# Minibinder against Resolvase from Lacticaseibacillus

Target, Resolvase (possibly one domain of it): MHYTYLWQPQGVTAPQLAKMPIGLDMRWVSDTDTFRRNWSQLQTTMHAGDTLTVNGFDALGPSIIGARNILNRLLHRGISVNISDMGMIKVTAAGKIVSGTSILRIIDALAAAQTRMTLAEQQYTPTAKRRGRPFKLEPAARLAVIDYCTTHTQNETAAHFHISRATVARIIRAHTQRFKH
Starting binder, 72 residues: SNEKDAIREVFEILNEVIEDAKEEAKDDDNEKFYRILEKLEERLKDAEEAFEEDGDEKAFLKVVKKLFKLVP

In silico complex, binder last:
């Protein structure tokens, strides 16, 4: 089944309608308010093998991190997602990514960037326990990342050390170049 | 070591990811996404200049918000 979700908090406009795909086997769902009741229902209606088209990444959720998390859940459920102006992220019914990896990388990078900016401004605790947070990378911590990544994926390594996968990749790339003989 | 170094790392990571994504979009003939990535790259460069010249951390947050909507 093909579904199209249109999120229009200020109403539907003719230019946005012209951008949306039109087909005989497509079911249209829309919300114009911030409660997104139809979006919540649509998420429970879709099954593995279905395809969802949305009118923008922010249609999936109200924040970058929230929208990314919903996207990842849909893809894991075997639902392919077409994001207007970005393209299709296609998965199998088992949730294996077939295409659209570059779209996912950009979305993941934006979510990671927002997280790192929030942590840079954060006031974690009123106590003096802010030192030793796992988000600082000392030289010894970089070596630990490299060692862990020999037996784990970059995503697993990022989760283990509470850093971004891009930081893991950069650490690995810099180390590999020093030892490519 | 400080907040500015953390922000510089974010710019570095985003530039690397955008370059990799541009190559993949070109290989996939995804011209629309490639042009979006070019716009992202330009805006990121402008935000980096504002951050380095004026210390404007909020310029970066504006870029991140615009990228969320992917609106020019």
């Amino acid at each position: 089944m093909h579904y199209t979700y249109l999120w229009q908090p200020q109403g539907v406009t003719a230019p946005q309608l012209a951008k949306m795909p039109i087909g005989l086997d497509m079911r249209w769902v829309s919300d114009t308010d911030t409660f997104r009741r139809n979006w919540s229902q649509l998420q429970t209606t879709m099954h593995a093998g279905d395809t969802l088209t949305v009118n923008g990444f922010d249609a999936l959720g109200p924040s970058i991190i929230g929208a990314r998390n919903i996207l990842n859940r849909l893809l894991h459920r075997g639902i392919s997602v077409n994001i207007s102006d970005m393209g299709m992220i296609k998965v199998t019914a088992a949730g294996k990514i077939v295409s659209g990896t570059s779209i996912l990388r950009i979305i993941d990078a934006l979510a990671a960037a927002q997280t790192r900016m929030t942590l840079a401004e954060q006031q974690y605790t009123p106590t003096a326990k802010r030192r030793g947070r796992p988000f600082k990378l000392e030289p010894a911590a970089r070596l630990a990342v490299i060692d862990y990544c020999t037996t784990h994926t970059q995503n697993e390594t990022a989760a283990h050390f509470h850093i971004s996968r891009a930081t893991v990749a950069r650490i690995i790339r810099a180390h590999t170049q020093r030892f490519k003989h | 070591s400080n907040e500015k170094d953390a922000i510089r790392e974010v710019f570095e990571i985003l530039n690397e990811v955008i370059e990799d994504a541009k190559e993949e979009a070109k290989d996939d003939d995804n011209e629309k996404f490639y042009r979006i990535l070019e716009k992202l790259e330009e805006r990121l460069k402008d935000a980096e200049e504002a951050f380095e010249e004026d210390g404007d951390e909020k310029a970066f947050l504006k870029v991140v918000k615009k990228l969320f909507k992917l609106v020019p």

Every structure and outcome below is computed rather than measured, and no effect has been tested at the bench.

## L14V, V17Y, K32R

This candidate makes two swaps on the binder's helix 1 and one on helix 2. In the template, L14 lies against target A109 and A113, V17 against I106 and A109, and K32 against D85. Predicted affinity decreases, and the template stays. The model settles on no clear pose, so new contacts can't be read. Tyrosine is much bulkier than valine, which may suit the alanine-lined surface poorly, but the three swaps can't be separated.

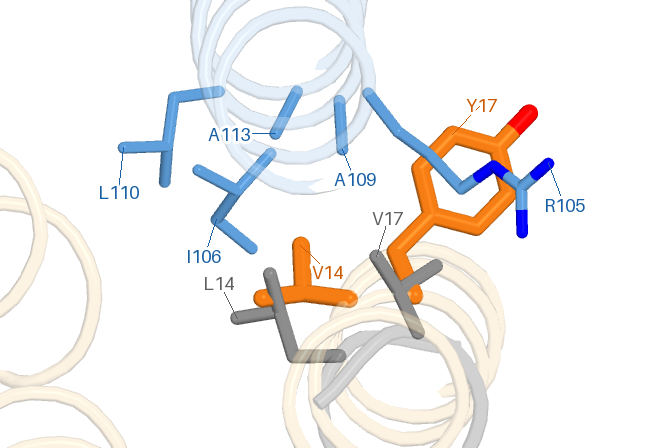
Close-up of V17Y and L14V with target residues R105, I106, A109, L110 and A113; the old side chains are gray, the new ones orange and the target's residues blue. Dashes in these pictures mark polar contacts in a single prediction; only those that persist from model to model count as bonds in the text.

## E9Y, E24Y, N30I

E9 and E24 sit on helix 1. E9 forms salt bridges with target R116 and R170, while E24 pairs with R105 and touches S102. N30, in the loop after the helix, uses its side chain to hydrogen-bond the backbone of M86. The combined swap is predicted to impair binding severely, so the template is kept. No reliable pose emerges. Two negative charges facing arginines are gone, and isoleucine's side chain can't hydrogen-bond; any of these losses could contribute.

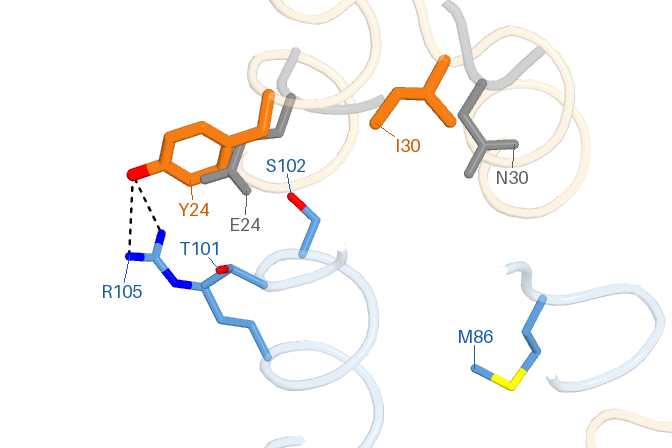
Close-up of E24Y and N30I with target residues M86, T101, S102 and R105.

## E9S, E24D, F68W

The same two helix 1 glutamates change again, this time alongside F68 on helix 3, which nestles against target F57 and I64. This is a far poorer predicted binder, and the template holds. The model offers no trustworthy contacts for the new residues. Tryptophan is larger than phenylalanine and may not fit the same space, though the swaps at 9 and 24 cloud the comparison.

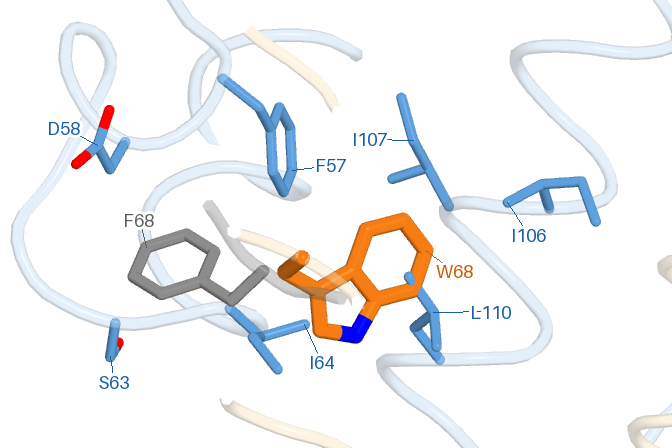
Close-up of F68W, laid onto the earlier design's pose, with target residues F57, D58, S63, I64, I106, I107 and L110.

## L67M

A single swap on helix 3, where L67 rests against target L110. Predicted affinity is essentially unchanged, and the template is retained. M67 keeps L110 and adds M86, while the binder shifts in its pose. I18 now meets I106, D20 forms a salt bridge with R105, and E24's side chain hydrogen-bonds the backbone of S102, but F33 loses I106. Gains and losses may roughly cancel.

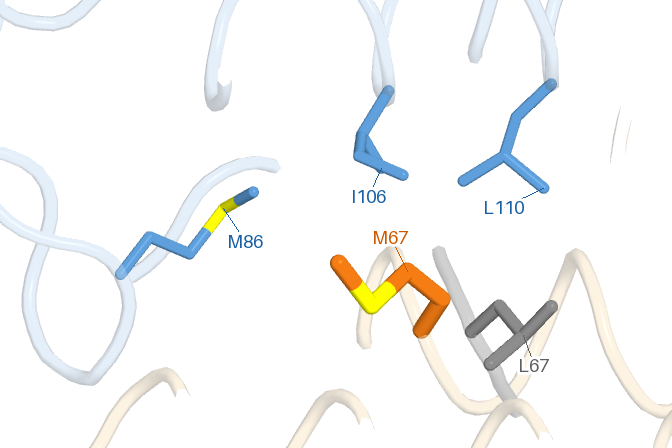
Close-up of L67M with target residues M86, I106 and L110.

## E9R, V64I, L70I

E9 holds its salt bridges to target R116 and R170. On helix 3, V64 lightly touches the target's I64 and Q114, and L70 makes slight contact with M86. Together the swaps are expected to hurt binding, so the template doesn't change. R9 keeps only a faint contact with R116, the binder's I64 lightly meets target I64 and L110, and I70 has no lasting partner. The pose shifts and F33 loses I106. Putting a positive charge near two arginines probably causes repulsion, though it isn't the only change.

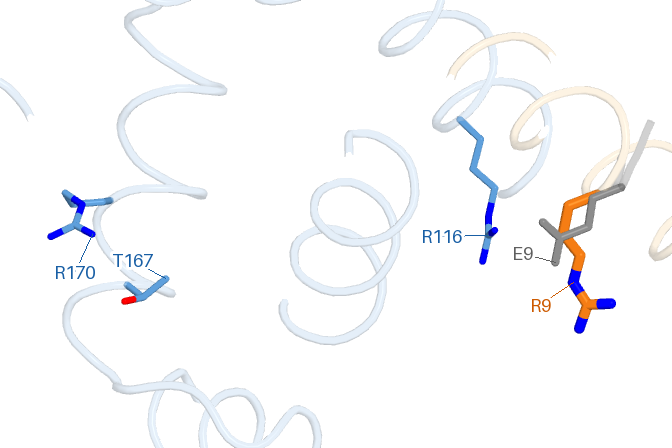
Close-up of E9R with target residues R116, T167 and R170.

## E9D, V17I, F33D

Here E9 and V17 on helix 1 change together with F33 on helix 2. F33 sits among target M86, S102, I103 and I106, V17 touches I106 and A109, and E9 pairs with the arginines. The candidate is predicted to diminish binding by a large margin; the template carries on. No dependable pose is found. A charged aspartate is a poor match for the largely apolar surroundings of F33, which may account for part of the loss.

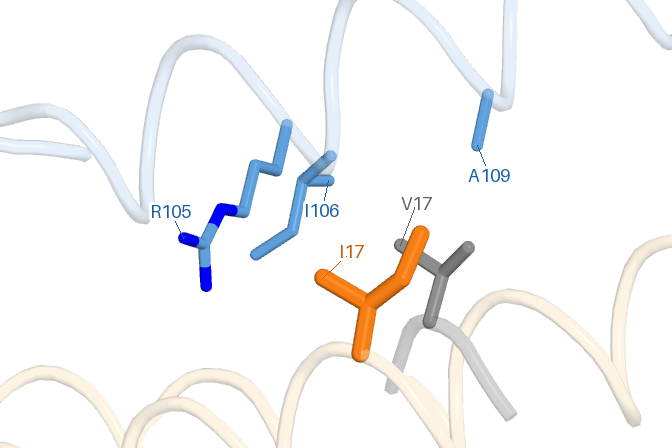
Close-up of V17I with target residues R105, I106 and A109.

## V17Y, I18L

These neighbors on helix 1 both meet target I106: V17 firmly, along with A109, and I18 only lightly. Predicted affinity falls sharply, and the template remains. The model gives no clear placement for either new side chain. I18L is a conservative swap in size and polarity, so tyrosine's extra bulk is the likelier problem, but the pair isn't tested separately.

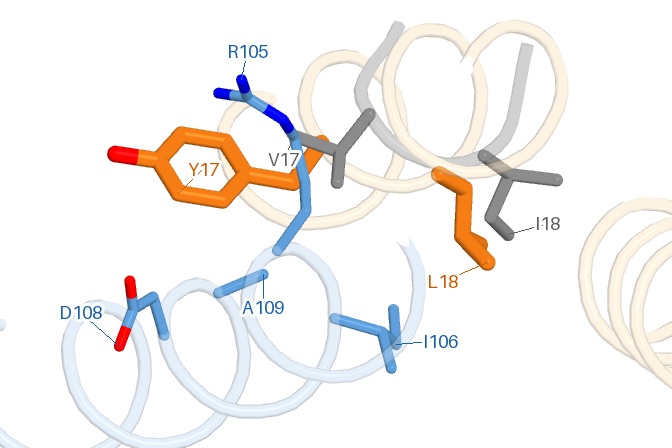
Close-up of V17Y and I18L with target residues R105, I106, D108 and A109.

## I7L, V17Y, I36R

I7, near the start of helix 1, rests on target M117. V17 contacts I106 and A109, and I36 on helix 2 sits by D85 and M86. This candidate is predicted to bind far less well, leaving the template in place. Its contacts can't be resolved. Arginine might attract D85, yet it also brings charge beside apolar M86, and the bulky Y17 is present too, so the cause stays open.

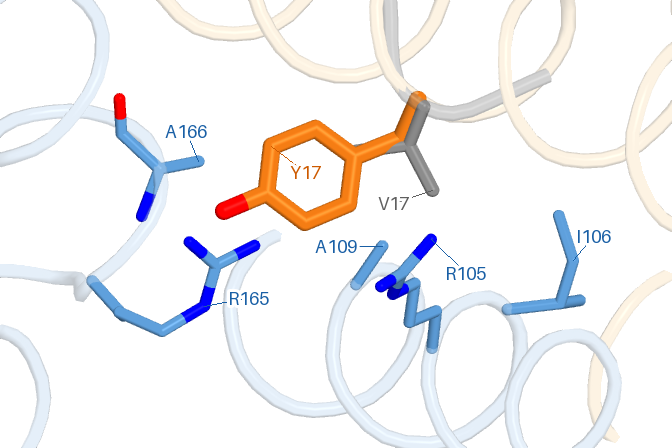
Close-up of V17Y, laid onto the earlier design's pose, with target residues R105, I106, A109, R165 and A166.

## I7L, E12F

Both positions are on helix 1. I7 touches target M117, while E12 has no lasting contact with the target. The pair is predicted to impair binding, and the template is unchanged. No confident new contacts appear. F12 places a large apolar side chain where the template has no partner for it, which may be unhelpful; the contacts alone don't settle the matter.

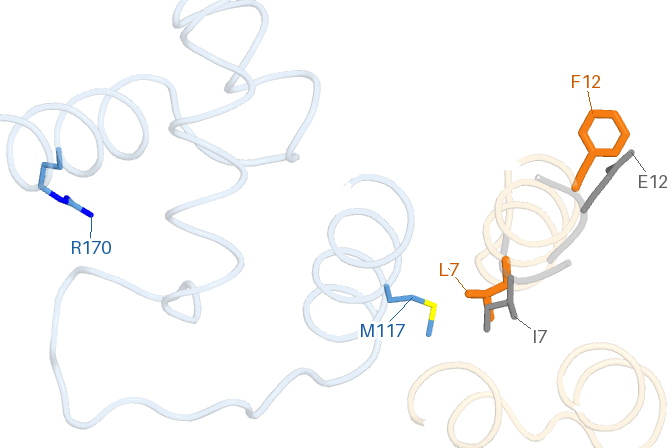
Close-up of I7L and E12F with target residues M117 and R170.

## A21Q

This lone swap is on helix 1, where A21 fits against target I106. It is expected to hurt binding badly, so the template stays. The model can't place the variant clearly. With nothing else altered, the effect belongs to this position: glutamine is larger and polar, and probably fits poorly where a small apolar residue meets isoleucine.

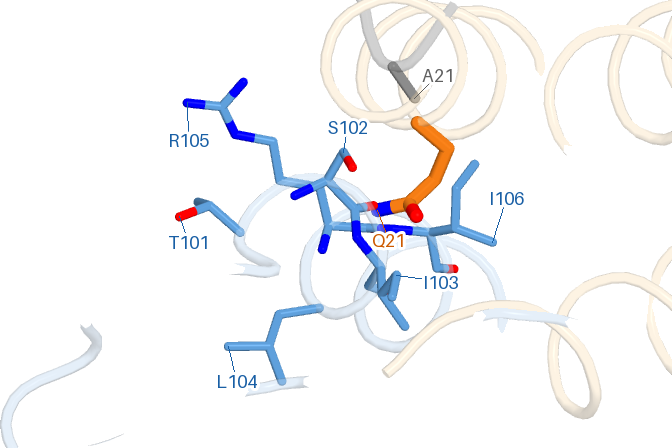
Close-up of A21Q, laid onto the earlier design's pose, with target residues T101, S102, I103, L104, R105 and I106.

## K32S

Another lone swap, at the start of helix 2, where K32 lies against target D85. The candidate is a better predicted binder and becomes the new template. S32 still touches D85, and its side chain now hydrogen-bonds that residue's backbone, with some shift in the pose. A small polar side chain seems to suit this spot.

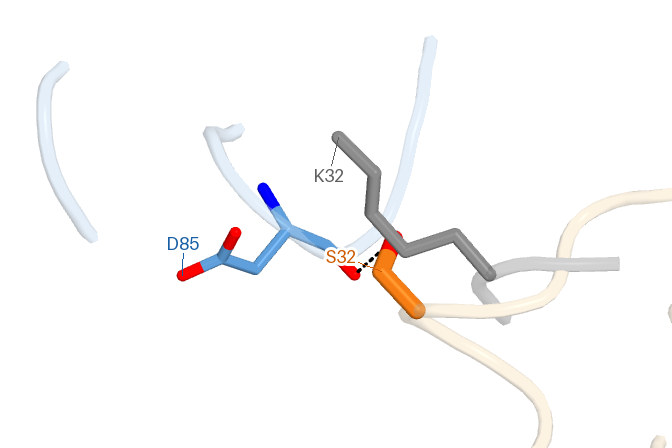
Close-up of K32S with target residue D85.

## F60L, V64I, K65Q

All three swaps are on helix 3. In the new template, F60 touches target A113 and M117, V64 touches the target's I64, and K65 has no steady partner. Predicted affinity increases, and this version is carried forward. L60 keeps M117 but gives up A113, while the binder's I64 now meets A113 and Q114. L61 also gains Q114, and Q65 remains without a contact. The larger isoleucine may make up for the smaller leucine, though the swaps aren't separated.

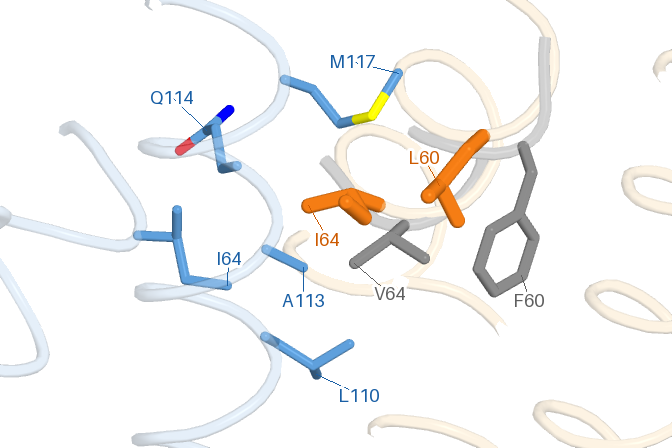
Close-up of V64I and F60L with target residues I64, L110, A113, Q114 and M117.

## L40V, F68V, K69M

L40 on helix 2 lightly contacts target I106 and L110. On helix 3, F68 is surrounded by F57, D58, P62, S63 and I64, and K69 lightly touches D58. The trio is predicted to weaken binding greatly, and the template stands. No clear pose is available. Valine is much smaller than phenylalanine and likely leaves the space around F68 underfilled, though the other swaps may matter too.

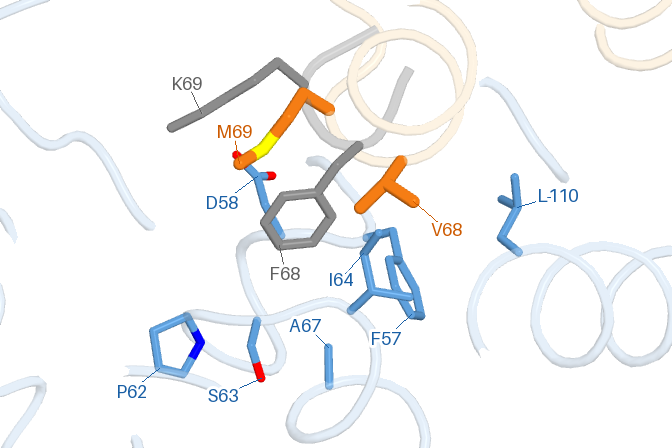
Close-up of F68V and K69M with target residues F57, D58, P62, S63, I64, A67 and L110.

## V10I, V17T, V71M

On helix 1, V10 meets target A113 and R116, and V17 meets R105, I106 and A109. V71, in the C-terminal tail, has no steady contact. This candidate is predicted to improve binding and replaces the template. I10 adds M117 to its neighbors, T17 keeps all of V17's, and M71 now touches F57, M86 and L110 while its backbone hydrogen-bonds F57's. The longer apolar side chains at 10 and 71 plausibly help, but credit can't be divided.

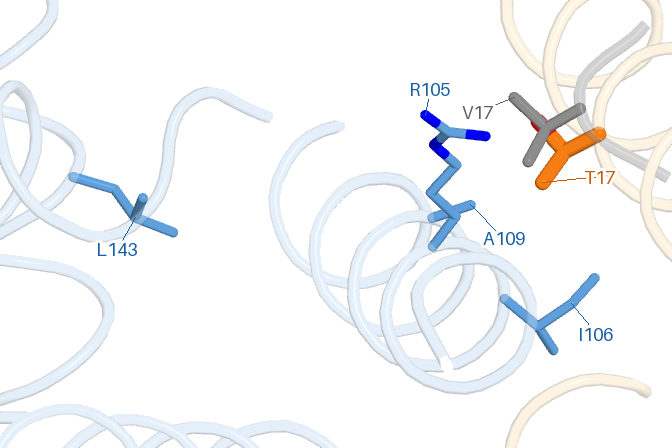
Close-up of V17T with target residues R105, I106, A109 and L143.

## L40Q, K69E, P72F

L40 now lies against target I106, K69 lightly touches D58, and the terminal P72 contacts D85 and makes a backbone-to-backbone hydrogen bond with F57. The combination is a much poorer predicted binder, so the template persists. The new contacts can't be determined. E69 would put a negative charge near D58, and Q40 a polar group by I106; either might contribute.

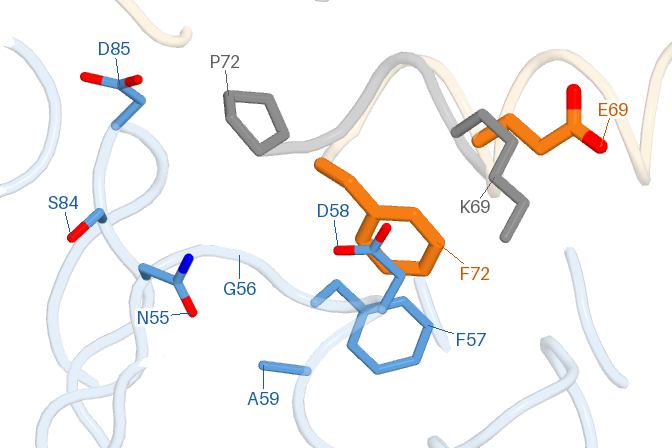
Close-up of P72F and K69E, laid onto the earlier design's pose, with target residues N55, G56, F57, D58, A59, S84 and D85.

## E9S, L67M

E9 has a salt bridge with target R116, and L67 has no steady partner in the current template. The double swap is predicted to boost binding and becomes the template. S9 hydrogen-bonds R116, and M67 still has no lasting contact. Elsewhere, F33 gains I106 and L40 gains L110, while E24 loses its hydrogen bond to S102. Serine can keep a polar link to R116 without the charge, but the contacts don't show which swap brings the benefit.

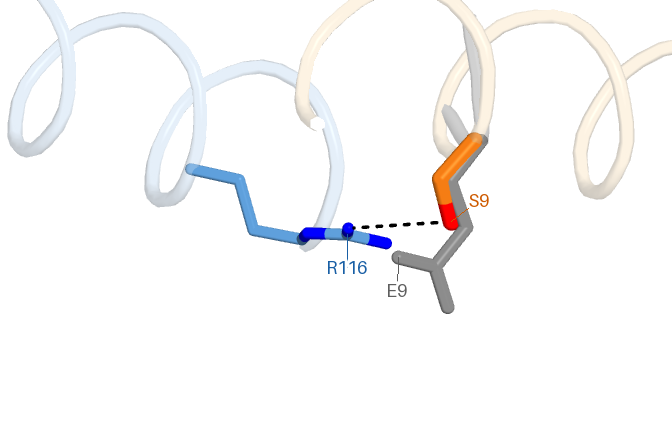
Close-up of E9S, with the old binder laid onto the new pose, and target residue R116.

## D54S, L61E, K69T

D54, at the end of helix 2, has no steady contact. On helix 3, L61 touches target Q114 and K69 grazes D58. Predicted affinity decreases, and the template is kept. E61 turns to M117 instead of Q114, T69 still grazes D58, and S54 remains without a partner. K58 also loses its salt bridge with E121. A charged residue beside apolar M117 is probably unfavorable, though the swaps act together.

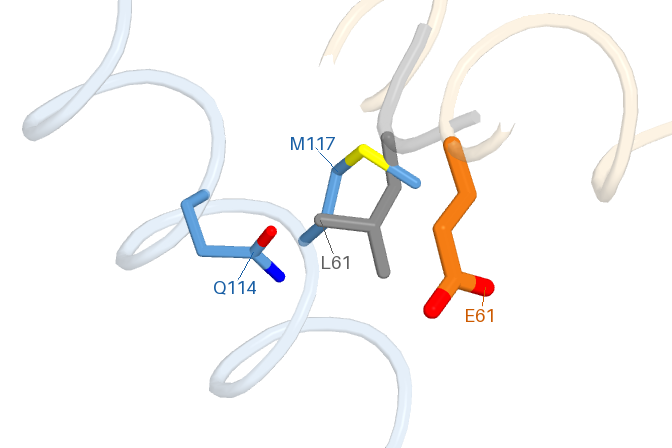
Close-up of L61E with target residues Q114 and M117.

## I13A, E57K

I13 on helix 1 lightly touches target R116, and E57, in the loop before helix 3, lightly touches M117 and Y124. The pair leaves predicted affinity about level, and the template isn't replaced. A13 retains its light contact, K57 keeps only M117, and N2 picks up Y124. Such weak contacts may simply carry little weight.

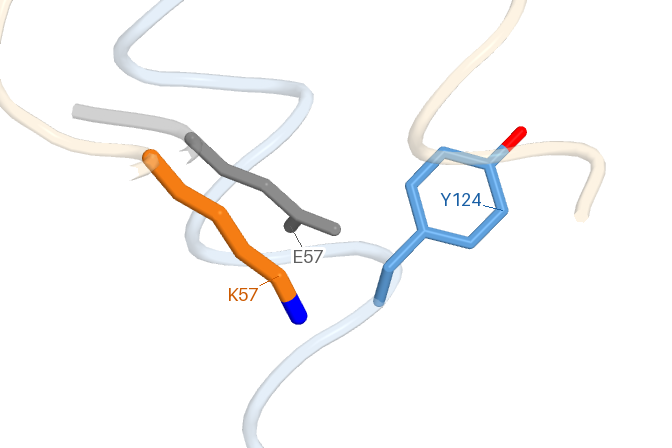
Close-up of E57K with target residue Y124.

## The best design

The best design is the template set by E9S and L67M. It also carries K32S, F60L, V64I, K65Q, V10I, V17T and V71M, and is predicted to bind far better than the starting binder.

Final binder: SNEKDAIRSIFEILNETIEDAKEEAKDDDNESFYRILEKLEERLKDAEEAFEEDGDEKALLKVIQKMFKLMP

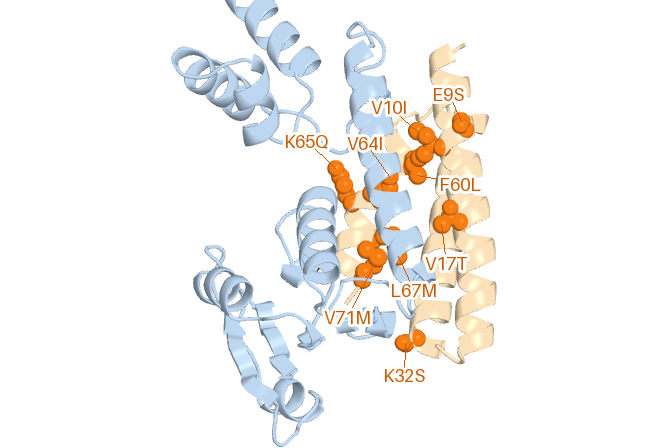
The whole final complex, with the target pale blue, the binder pale orange, and the side chains that differ from the start shown as orange spheres.

## What this target wants from a binder

The predictions favor a mostly apolar helix 1 facing the target's I106, A109, A113 and M117, with isoleucine at 7 and 10 and leucine at 14. Position 21 should stay small: A21Q, tested alone, is sharply worse. At 17, threonine appears in a successful combination, while tyrosine and isoleucine occur only in losing ones, so modest size looks safer.

The polar contacts need matching partners. E24 faces R105, and N30 reaches the backbone of M86; replacements at both appear only in losing sets. Position 9 is less clear: serine is in both a losing and a winning combination, and arginine, which risks repulsion from R116, is in a losing one. Serine at 32 has the firmest support, since it improves the prediction on its own.

On helix 2, F33, I36 and L40 are best kept apolar. On helix 3, F68 fills a pocket around F57 and I64, and both larger and smaller replacements sit in losing sets. Leucine at 60 and 61 and isoleucine at 64 suit the A113, Q114 and M117 region, though V64I also occurs in one losing set. M71 adds useful contact with F57, M86 and L110, while position 67 tolerates leucine or methionine.

What to avoid, on these predictions, is charge within the apolar patches, bulk against I106, and a lost polar partner at 24 or 30. Most of these lessons come from combined swaps, so single-swap tests would make them firmer.